Interviewer: We have a 94-residue minibinder and its target, an XRE family transcriptional regulator.

The target sequence is: MTYIDPVKWQEAQQAIRQQMLAQPRGYQARLAEKLGRTPGFVHQLAKGLVPIPVEHLDTILESLGLEYDVTIRPKTSSPESQI

The starting design is: SKEIAERAGDHLIESARKFLEENPGLTEAEKQEFLNAVGDIGYFLDELIEQEPGEEELTIEDAIKEFEKIIEELKSEENKAFIRRELEIFKALQ

Backbone model:
């Protein structure tokens, strides 16, 4: 992989944050317990002050009833990556 | 009280974003300390906003104590100054 599109990841994070903010009261405290972090940490994630840590991504998505797939493939339109 | 906490919480997040942008020279430890402090206060203010009538009451005085506790625990003078300014704004909204 020679290029990662940061706009797609930022858009995905914003969608996750919107889902977190839509959850009923108590969600942030419950997620914090699952993550082994503080409720303040989860508050920061939901408000967008910190990026979503990759090591927590699966747990956060599970808490929202979401899943994701990742595909990594050669960028065939960019021969530079093959030199 | 709910209105006050809501306005203070919104100001806190907006100001925190600007503080991080304006202070790129913060060490990682200082940044983490700042984010922990902002997160703790923000969460407390959200609890004050969301409490139901008849629940164990969180008060404006409880919030002031939370601000003061966090200010005392902070090590960075820049981080302390930020939280002190937010506390003064919170008090002024009363």
């Amino acid at each position: 992989m020679t290029y990662i599109d940061p706009v797609k990841w930022q858009e995905a994070q914003q969608a996750i944050r919107q889902q977190m903010l839509a959850q009923p009261r108590g969600y942030q405290a419950r997620l914090a317990e699952k993550l082994g972090r503080t409720p303040g940490f989860v508050h920061q994630l939901a408000k967008g002050l910190v990026p979503i840590p990759v090591e927590h991504l699966d747990t956060i998505l599970e808490s929202l009833g979401l899943e994701y797939d990742v595909t990594i493939r050669p960028k065939t339109s960019s021969p530079e990556s093959q030199i | 009280s709910k209105e006050i906490a809501e306005r203070a919480g919104d100001h806190l997040i907006e100001s925190a974003r600007k503080f991080l942008e304006e202070n790129p020279g913060l060490t990682e430890a200082e940044k983490q300390e700042f984010l922990n402090a902002v997160g703790d206060i923000g969460y407390f203010l959200d609890e004050l906003i969301e409490q139901e009538p008849g629940e164990e009451e969180l008060t404006i005085e409880d919030a002031i104590k939370e601000f003061e506790k966090i200010i005392e625990e902070l090590k960075s003078e820049e981080n302390k100054a930020f939280i002190r300014r937010e506390l003064e704004i919170f008090k002024a909204l009363q």

How does the binder sit?

Designer: All structures and outcomes here are computed, with nothing measured. From the binder's first helix, Ile13 rests against target Lys47 and Ala16 against target Leu49. On its second helix, Leu35 touches target Val50 and makes a backbone hydrogen bond to target Gln44, Tyr43 lies against target Pro39, and Asp46 hydrogen-bonds to target His43. Target Arg25 forms salt bridges with the binder's Glu47 and its loop residue Glu55, while binder Glu50 leans on that arginine and adds a backbone hydrogen bond.

Interviewer: What happens to binding if we go with G39S?

Designer: It is predicted to weaken. Binder Gly39, on the second helix, just grazes target Gly40, His43 and Gln44. With serine there is no reliable placement of the binder, which suggests that the surfaces approach too closely for even a small side chain.

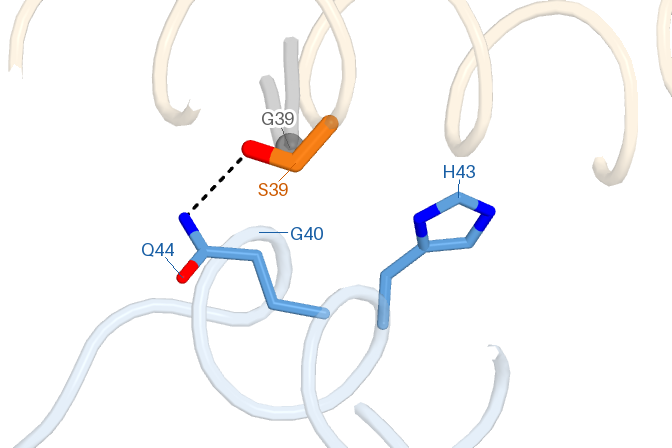
G39S is shown with the old residue in gray, the new one in orange, and target Gly40, His43 and Gln44 in blue. Here and below, any dashes link polar atoms that lie close in one sampled model; the text goes by what most predictions agree on, which may be fewer bonds.

Interviewer: Up, down or flat: how does Y43I affect binding?

Designer: Down, in the prediction. Binder Tyr43 covers target Pro39, and with isoleucine the docking becomes uncertain. Aromatic rings stack well against proline, and a shorter, branched side chain probably cannot offer the same broad face.

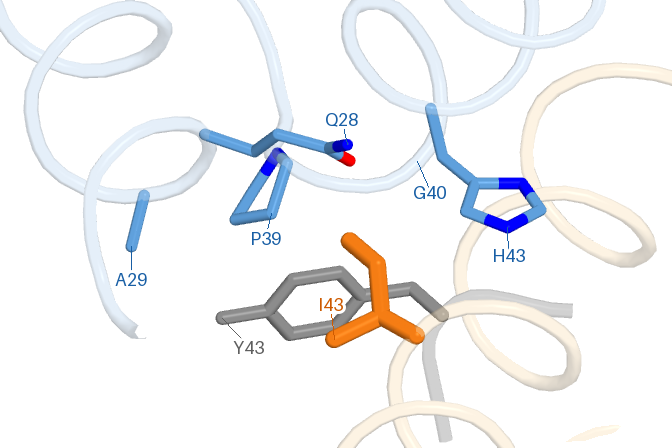
Y43I is shown with target Gln28, Ala29, Pro39, Gly40 and His43.

Interviewer: What consequence does I13V have for binding?

Designer: Essentially none is predicted. Valine keeps binder Ile13's contact with target Lys47 and also touches target Leu49, so a smaller hydrophobic residue seems adequate. Without a gain, the starting design remains the reference, the best so far on which each replacement is made.

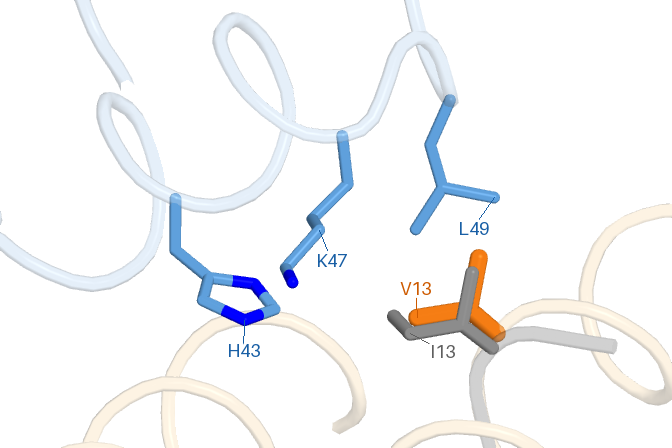
I13V is shown with target His43, Lys47 and Leu49.

Interviewer: What happens if we go with Y43S?

Designer: Predicted binding gets weaker. Serine removes the binder ring that lies on target Pro39, and no dependable complex emerges. Serine has a hydroxyl, as tyrosine does, but that is apparently no substitute for the ring's reach and surface.

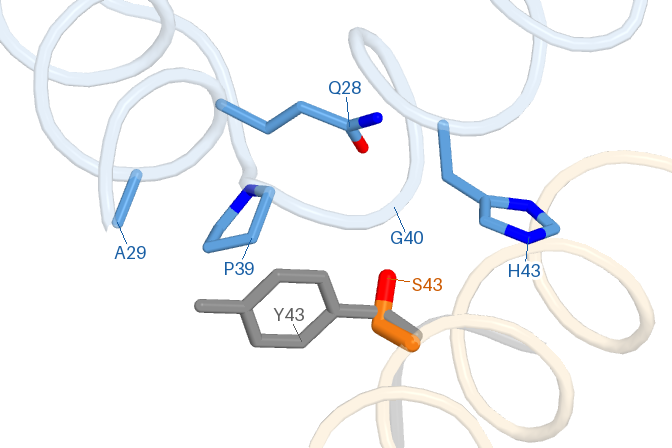
Y43S appears beside target Gln28, Ala29, Pro39, Gly40 and His43.

Interviewer: Up, down or flat for F44P?

Designer: Flat, as modelled. Neither residue at binder position 44 holds a contact with the target. Nearby, binder Val38 meets target Gln44, binder Gly42 gains a backbone hydrogen bond to target His43, and binder Asp46 forms a salt bridge with target Lys47. These bring no net benefit, and since proline tends to disrupt helices, I would be wary of calling it harmless. Phenylalanine stays.

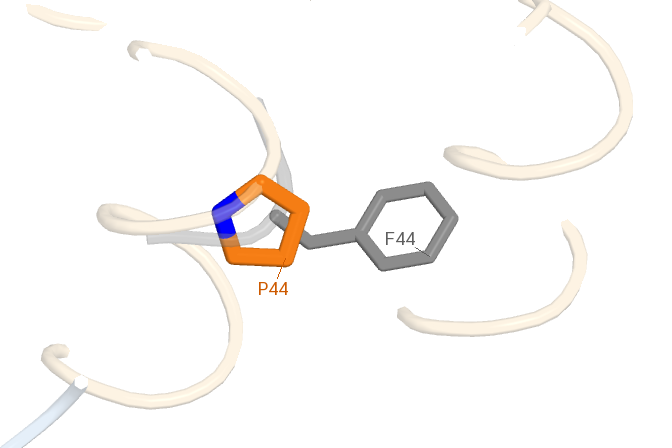
F44P is shown with no target residue close enough to draw.

Interviewer: What does E78F do to binding?

Designer: Computed binding is about the same. Binder position 78, on the fourth helix, has no lasting contact with the target as either glutamate or phenylalanine. The backbone hydrogen bond from binder Gly42 to target His43 appears again, without an advantage.

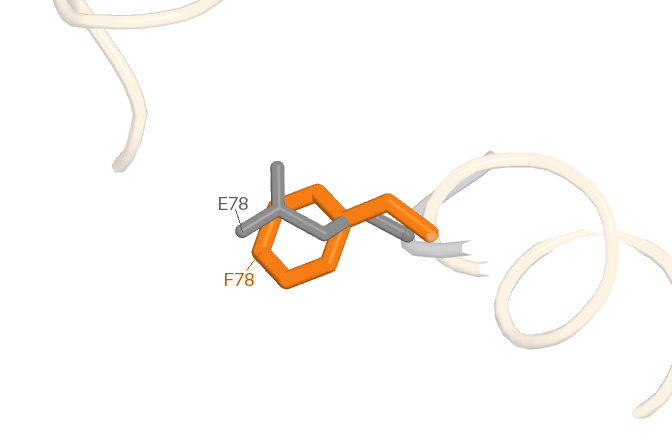
E78F is shown with no target residue in drawing range.

Interviewer: What happens with G42H?

Designer: Predicted binding gets much weaker. Binder Gly42, on the second helix, only brushes target His43, and with histidine the binder finds no convincing position. The likely reason is that a bulky ring crowds the place where the helix passes the target.

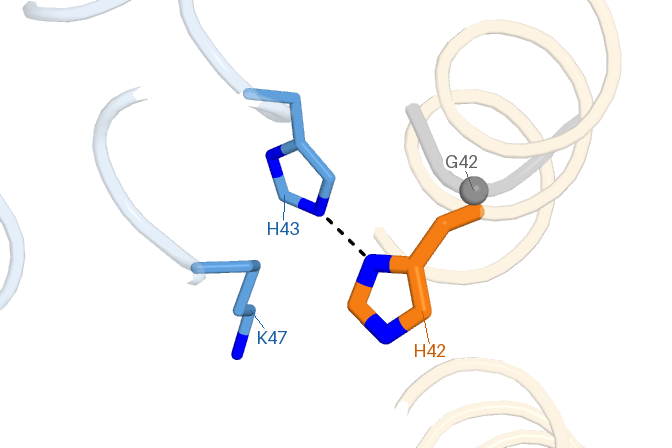
G42H is shown with target His43 and Lys47.

Interviewer: And G42A: up, down or flat?

Designer: Down in the prediction, though less severely. Alanine adds just a methyl group opposite target His43, yet the placement again becomes unreliable. Alanine normally suits a helix better than glycine, so I infer that space matters more here than helix stability.

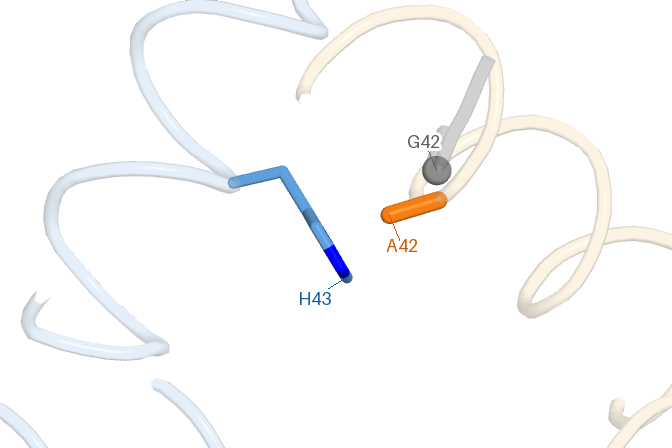
G42A is shown with target His43.

Interviewer: What consequence does A16F have?

Designer: Binding is expected to become far weaker. Binder Ala16 sits against target Leu49, and the phenylalanine variant has no trustworthy bound arrangement. Leucine is a reasonable partner for an aromatic ring, but this gap is probably too small to hold one.

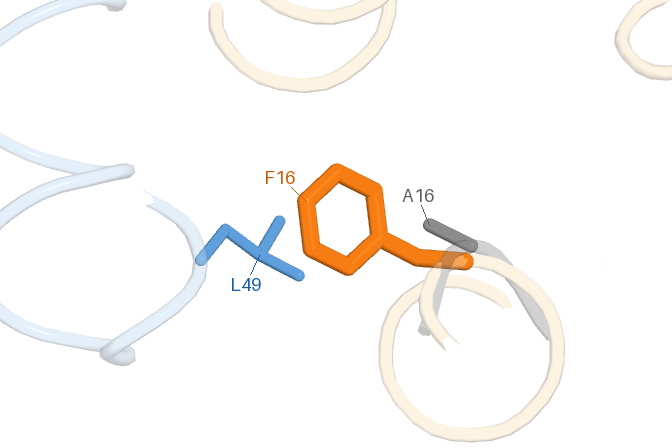
A16F is shown with target Leu49, the variant laid onto the earlier design's pose.

Interviewer: What if we go with Y43E?

Designer: Modelled binding falls sharply, and the docking is again uncertain. Glutamate takes the ring away from target Pro39 and puts a charge by that nonpolar surface. The cost of shielding a charge from water may be why it fares worse than isoleucine or serine.

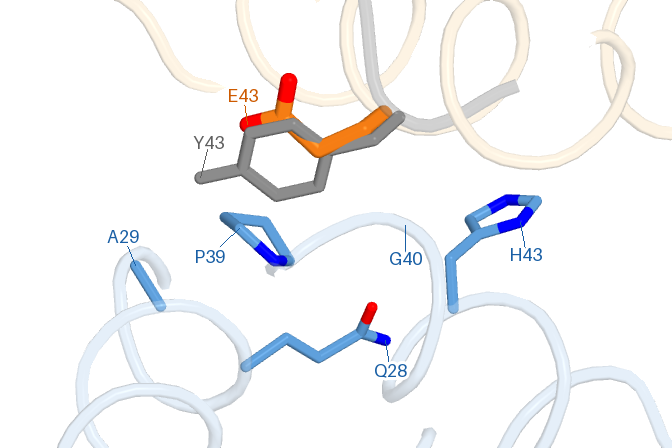
Y43E appears with target Gln28, Ala29, Pro39, Gly40 and His43.

Interviewer: Up, down or flat: how does R17K affect binding?

Designer: Up, by prediction. Binder Arg17, on the first helix, only skims target Lys47, Gly48 and Leu49. Lysine hydrogen-bonds to the backbone of that Lys47 and lies against Leu49, although binder Ala16 loses its contact with the leucine. The charge is unchanged, so the gain plausibly comes from a slimmer tip fitting against the target backbone. This variant becomes the reference.

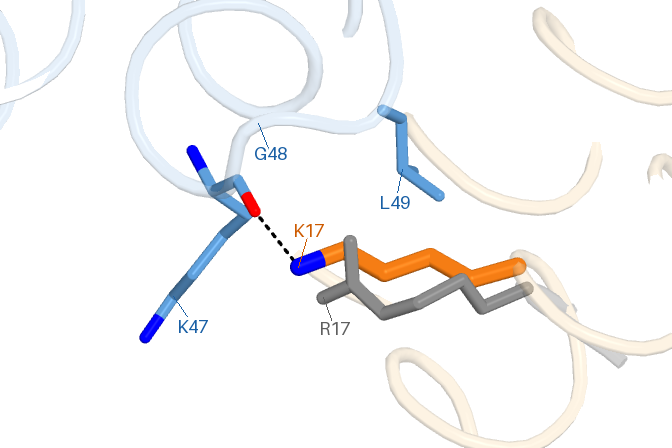
R17K is shown with target Lys47, Gly48 and Leu49.

Interviewer: On that reference, what consequence does L35T have?

Designer: Predicted binding becomes stronger. Binder Leu35 touches target Val50 and bonds to target Gln44 through the backbone. Threonine keeps the valine contact, hydrogen-bonds to the glutamine and also meets target Leu49. Binder Leu20 and Val38 settle onto that leucine as binder Ile13 loses touch with it, and binder Asn36 gains a hydrogen bond to target Gln44. A compact side chain with both a hydroxyl and a methyl may let this partly polar patch close up. We carry L35T forward with R17K.

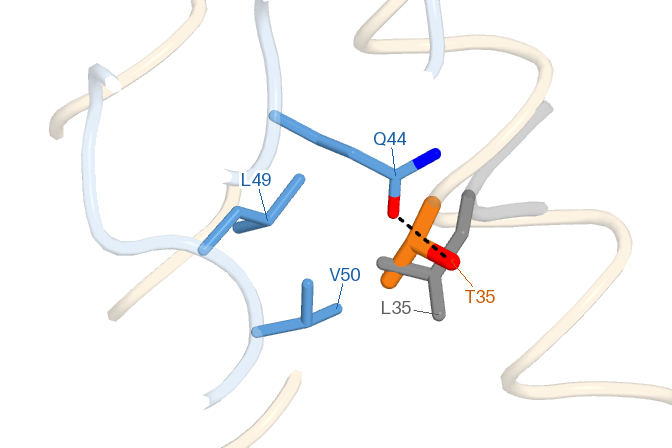
L35T is shown with target Gln44, Leu49 and Val50.

Interviewer: What happens if we add D46Q?

Designer: Binding is predicted to improve. Binder Asp46 hydrogen-bonds to target His43, whereas glutamine bonds to both His43 and target Gln28 and also rests against the histidine. Its greater length, with an amide that can donate and accept hydrogen bonds, probably lets it span them. D46Q joins the reference.

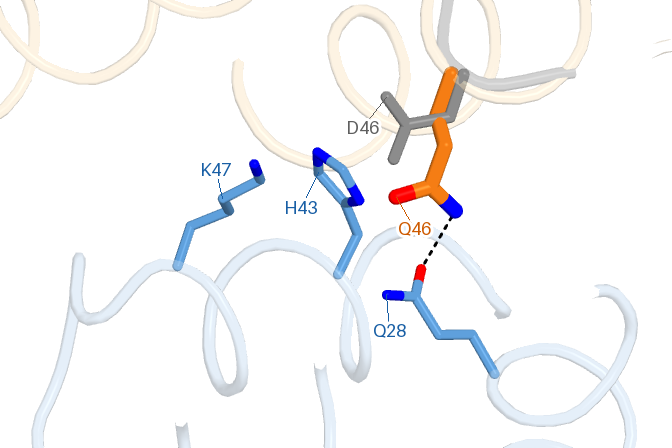
D46Q is shown with target Gln28, His43 and Lys47.

Interviewer: Is L48I up, down or flat?

Designer: Flat, as computed. Binder position 48 is on the second helix, but neither leucine nor isoleucine engages the target consistently. This round leaves the reference as it is.

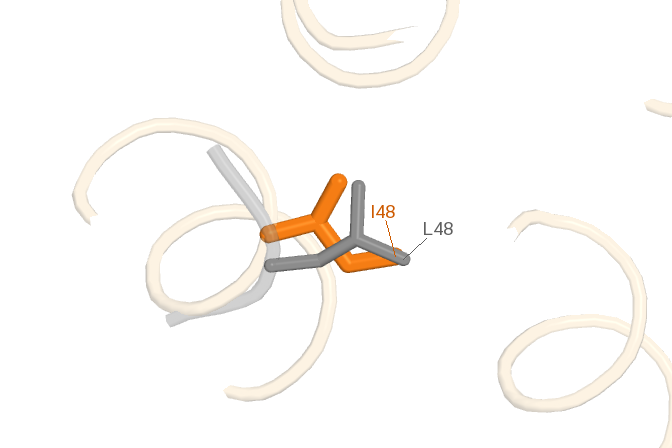
L48I is shown with no target residue near enough to include.

Interviewer: What effect does E14A have on binding?

Designer: Practically none is expected. Binder Glu14, on the first helix, has no stable partner on the target, and alanine gains none. Its charge seems to matter little to the interface.

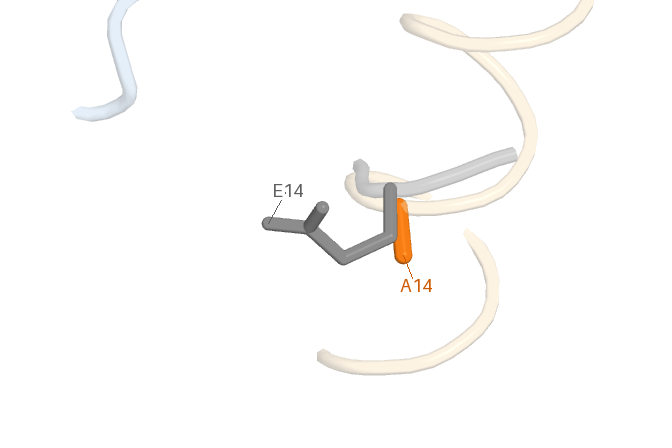
E14A appears with no target residue close enough to draw.

Interviewer: What happens with E55D?

Designer: Nothing really, as predicted binding is roughly unchanged. Aspartate in the binder's loop keeps the salt bridge to target Arg25, perhaps because a loop can adjust to a shorter acid. Binder Gln46 loses its hydrogen bond to target His43 at no evident cost. Glutamate stays.

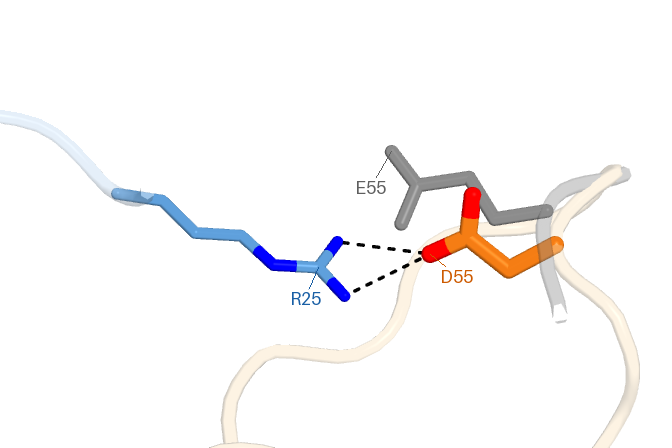
E55D is shown with target Arg25.

Interviewer: Up, down or flat for K31R?

Designer: Flat, in the prediction. Neither basic residue at binder position 31, on the second helix, keeps hold of the target. The bond between binder Gln46 and target His43 drops out here too, for no reason the contacts reveal.

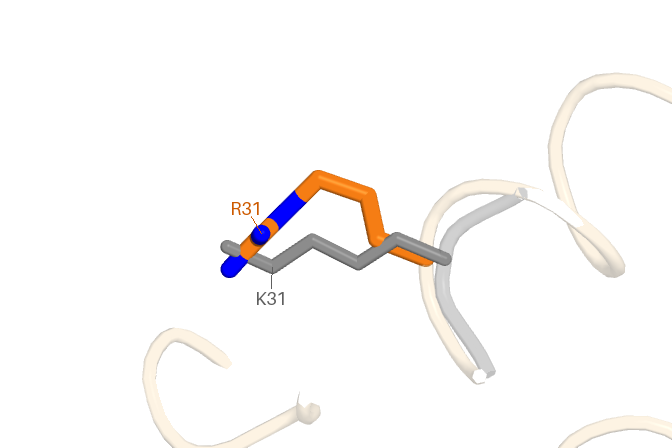
K31R is shown with no target residue in drawing range.

Interviewer: What consequence does I13E have?

Designer: Predicted binding becomes far weaker. Glutamate still lies against target Lys47, as binder Ile13 does, but forms no salt bridge, and binder Lys17 loses a contact with target Gly48. Those changes alone hardly explain so large a drop. Since valine is tolerated, I suspect this position needs a nonpolar surface against the lysine's hydrocarbon stem.

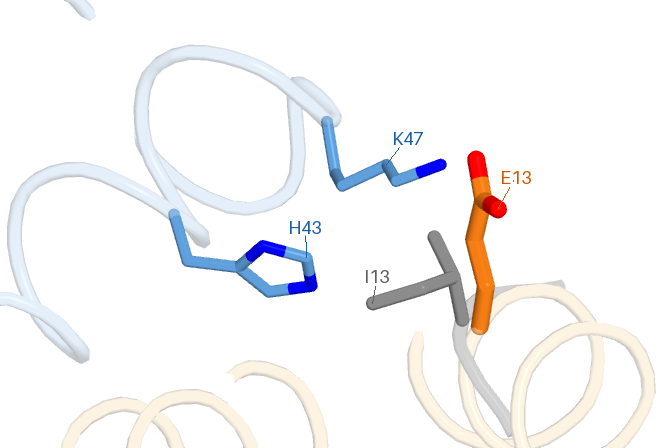
I13E is shown with target His43 and Lys47.

Interviewer: Which design comes out best overall?

Designer: R17K+L35T+D46Q, which is predicted to bind far better than the start.

Its sequence is: SKEIAERAGDHLIESAKKFLEENPGLTEAEKQEFTNAVGDIGYFLQELIEQEPGEEELTIEDAIKEFEKIIEELKSEENKAFIRRELEIFKALQ

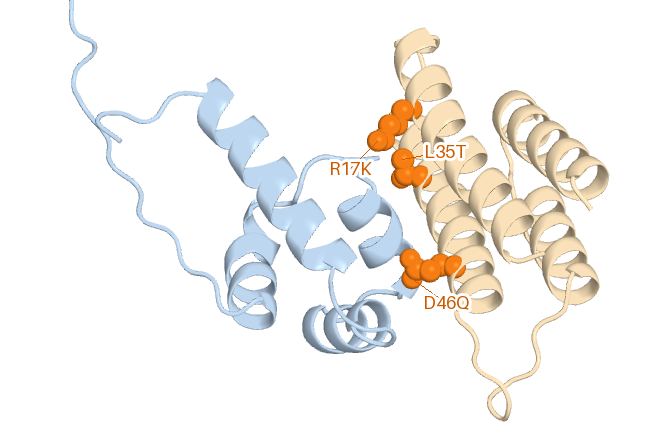
The whole final complex is shown with the target in pale blue, the binder in pale orange, and the side chains that differ from the start as orange spheres.

Interviewer: So what does this target want from a binder?

Designer: On the first helix, the predictions favor a hydrophobic residue at 13 against target Lys47, and lysine at 17 bonding to that residue's backbone and touching target Gly48. Binder Leu20, Thr35 and Val38 cover target Leu49, with the threonine also meeting target Val50. Its hydrogen bond to target Gln44 is absent from the final model, so its fit may matter more than that bond.

Further along the second helix, they favor glycine at 39 and 42, tyrosine at 43 against target Pro39 and His43, and glutamine at 46 linking target Gln28 and His43. Binder Glu47, Glu50 and Glu55 surround target Arg25, though no round tests removing those charges.

The predictions argue against adding side chains at binder positions 39 and 42, a large ring at 16, a negative charge at 13, or giving up the ring at 43. Replacements at positions without a lasting target contact make little predicted difference.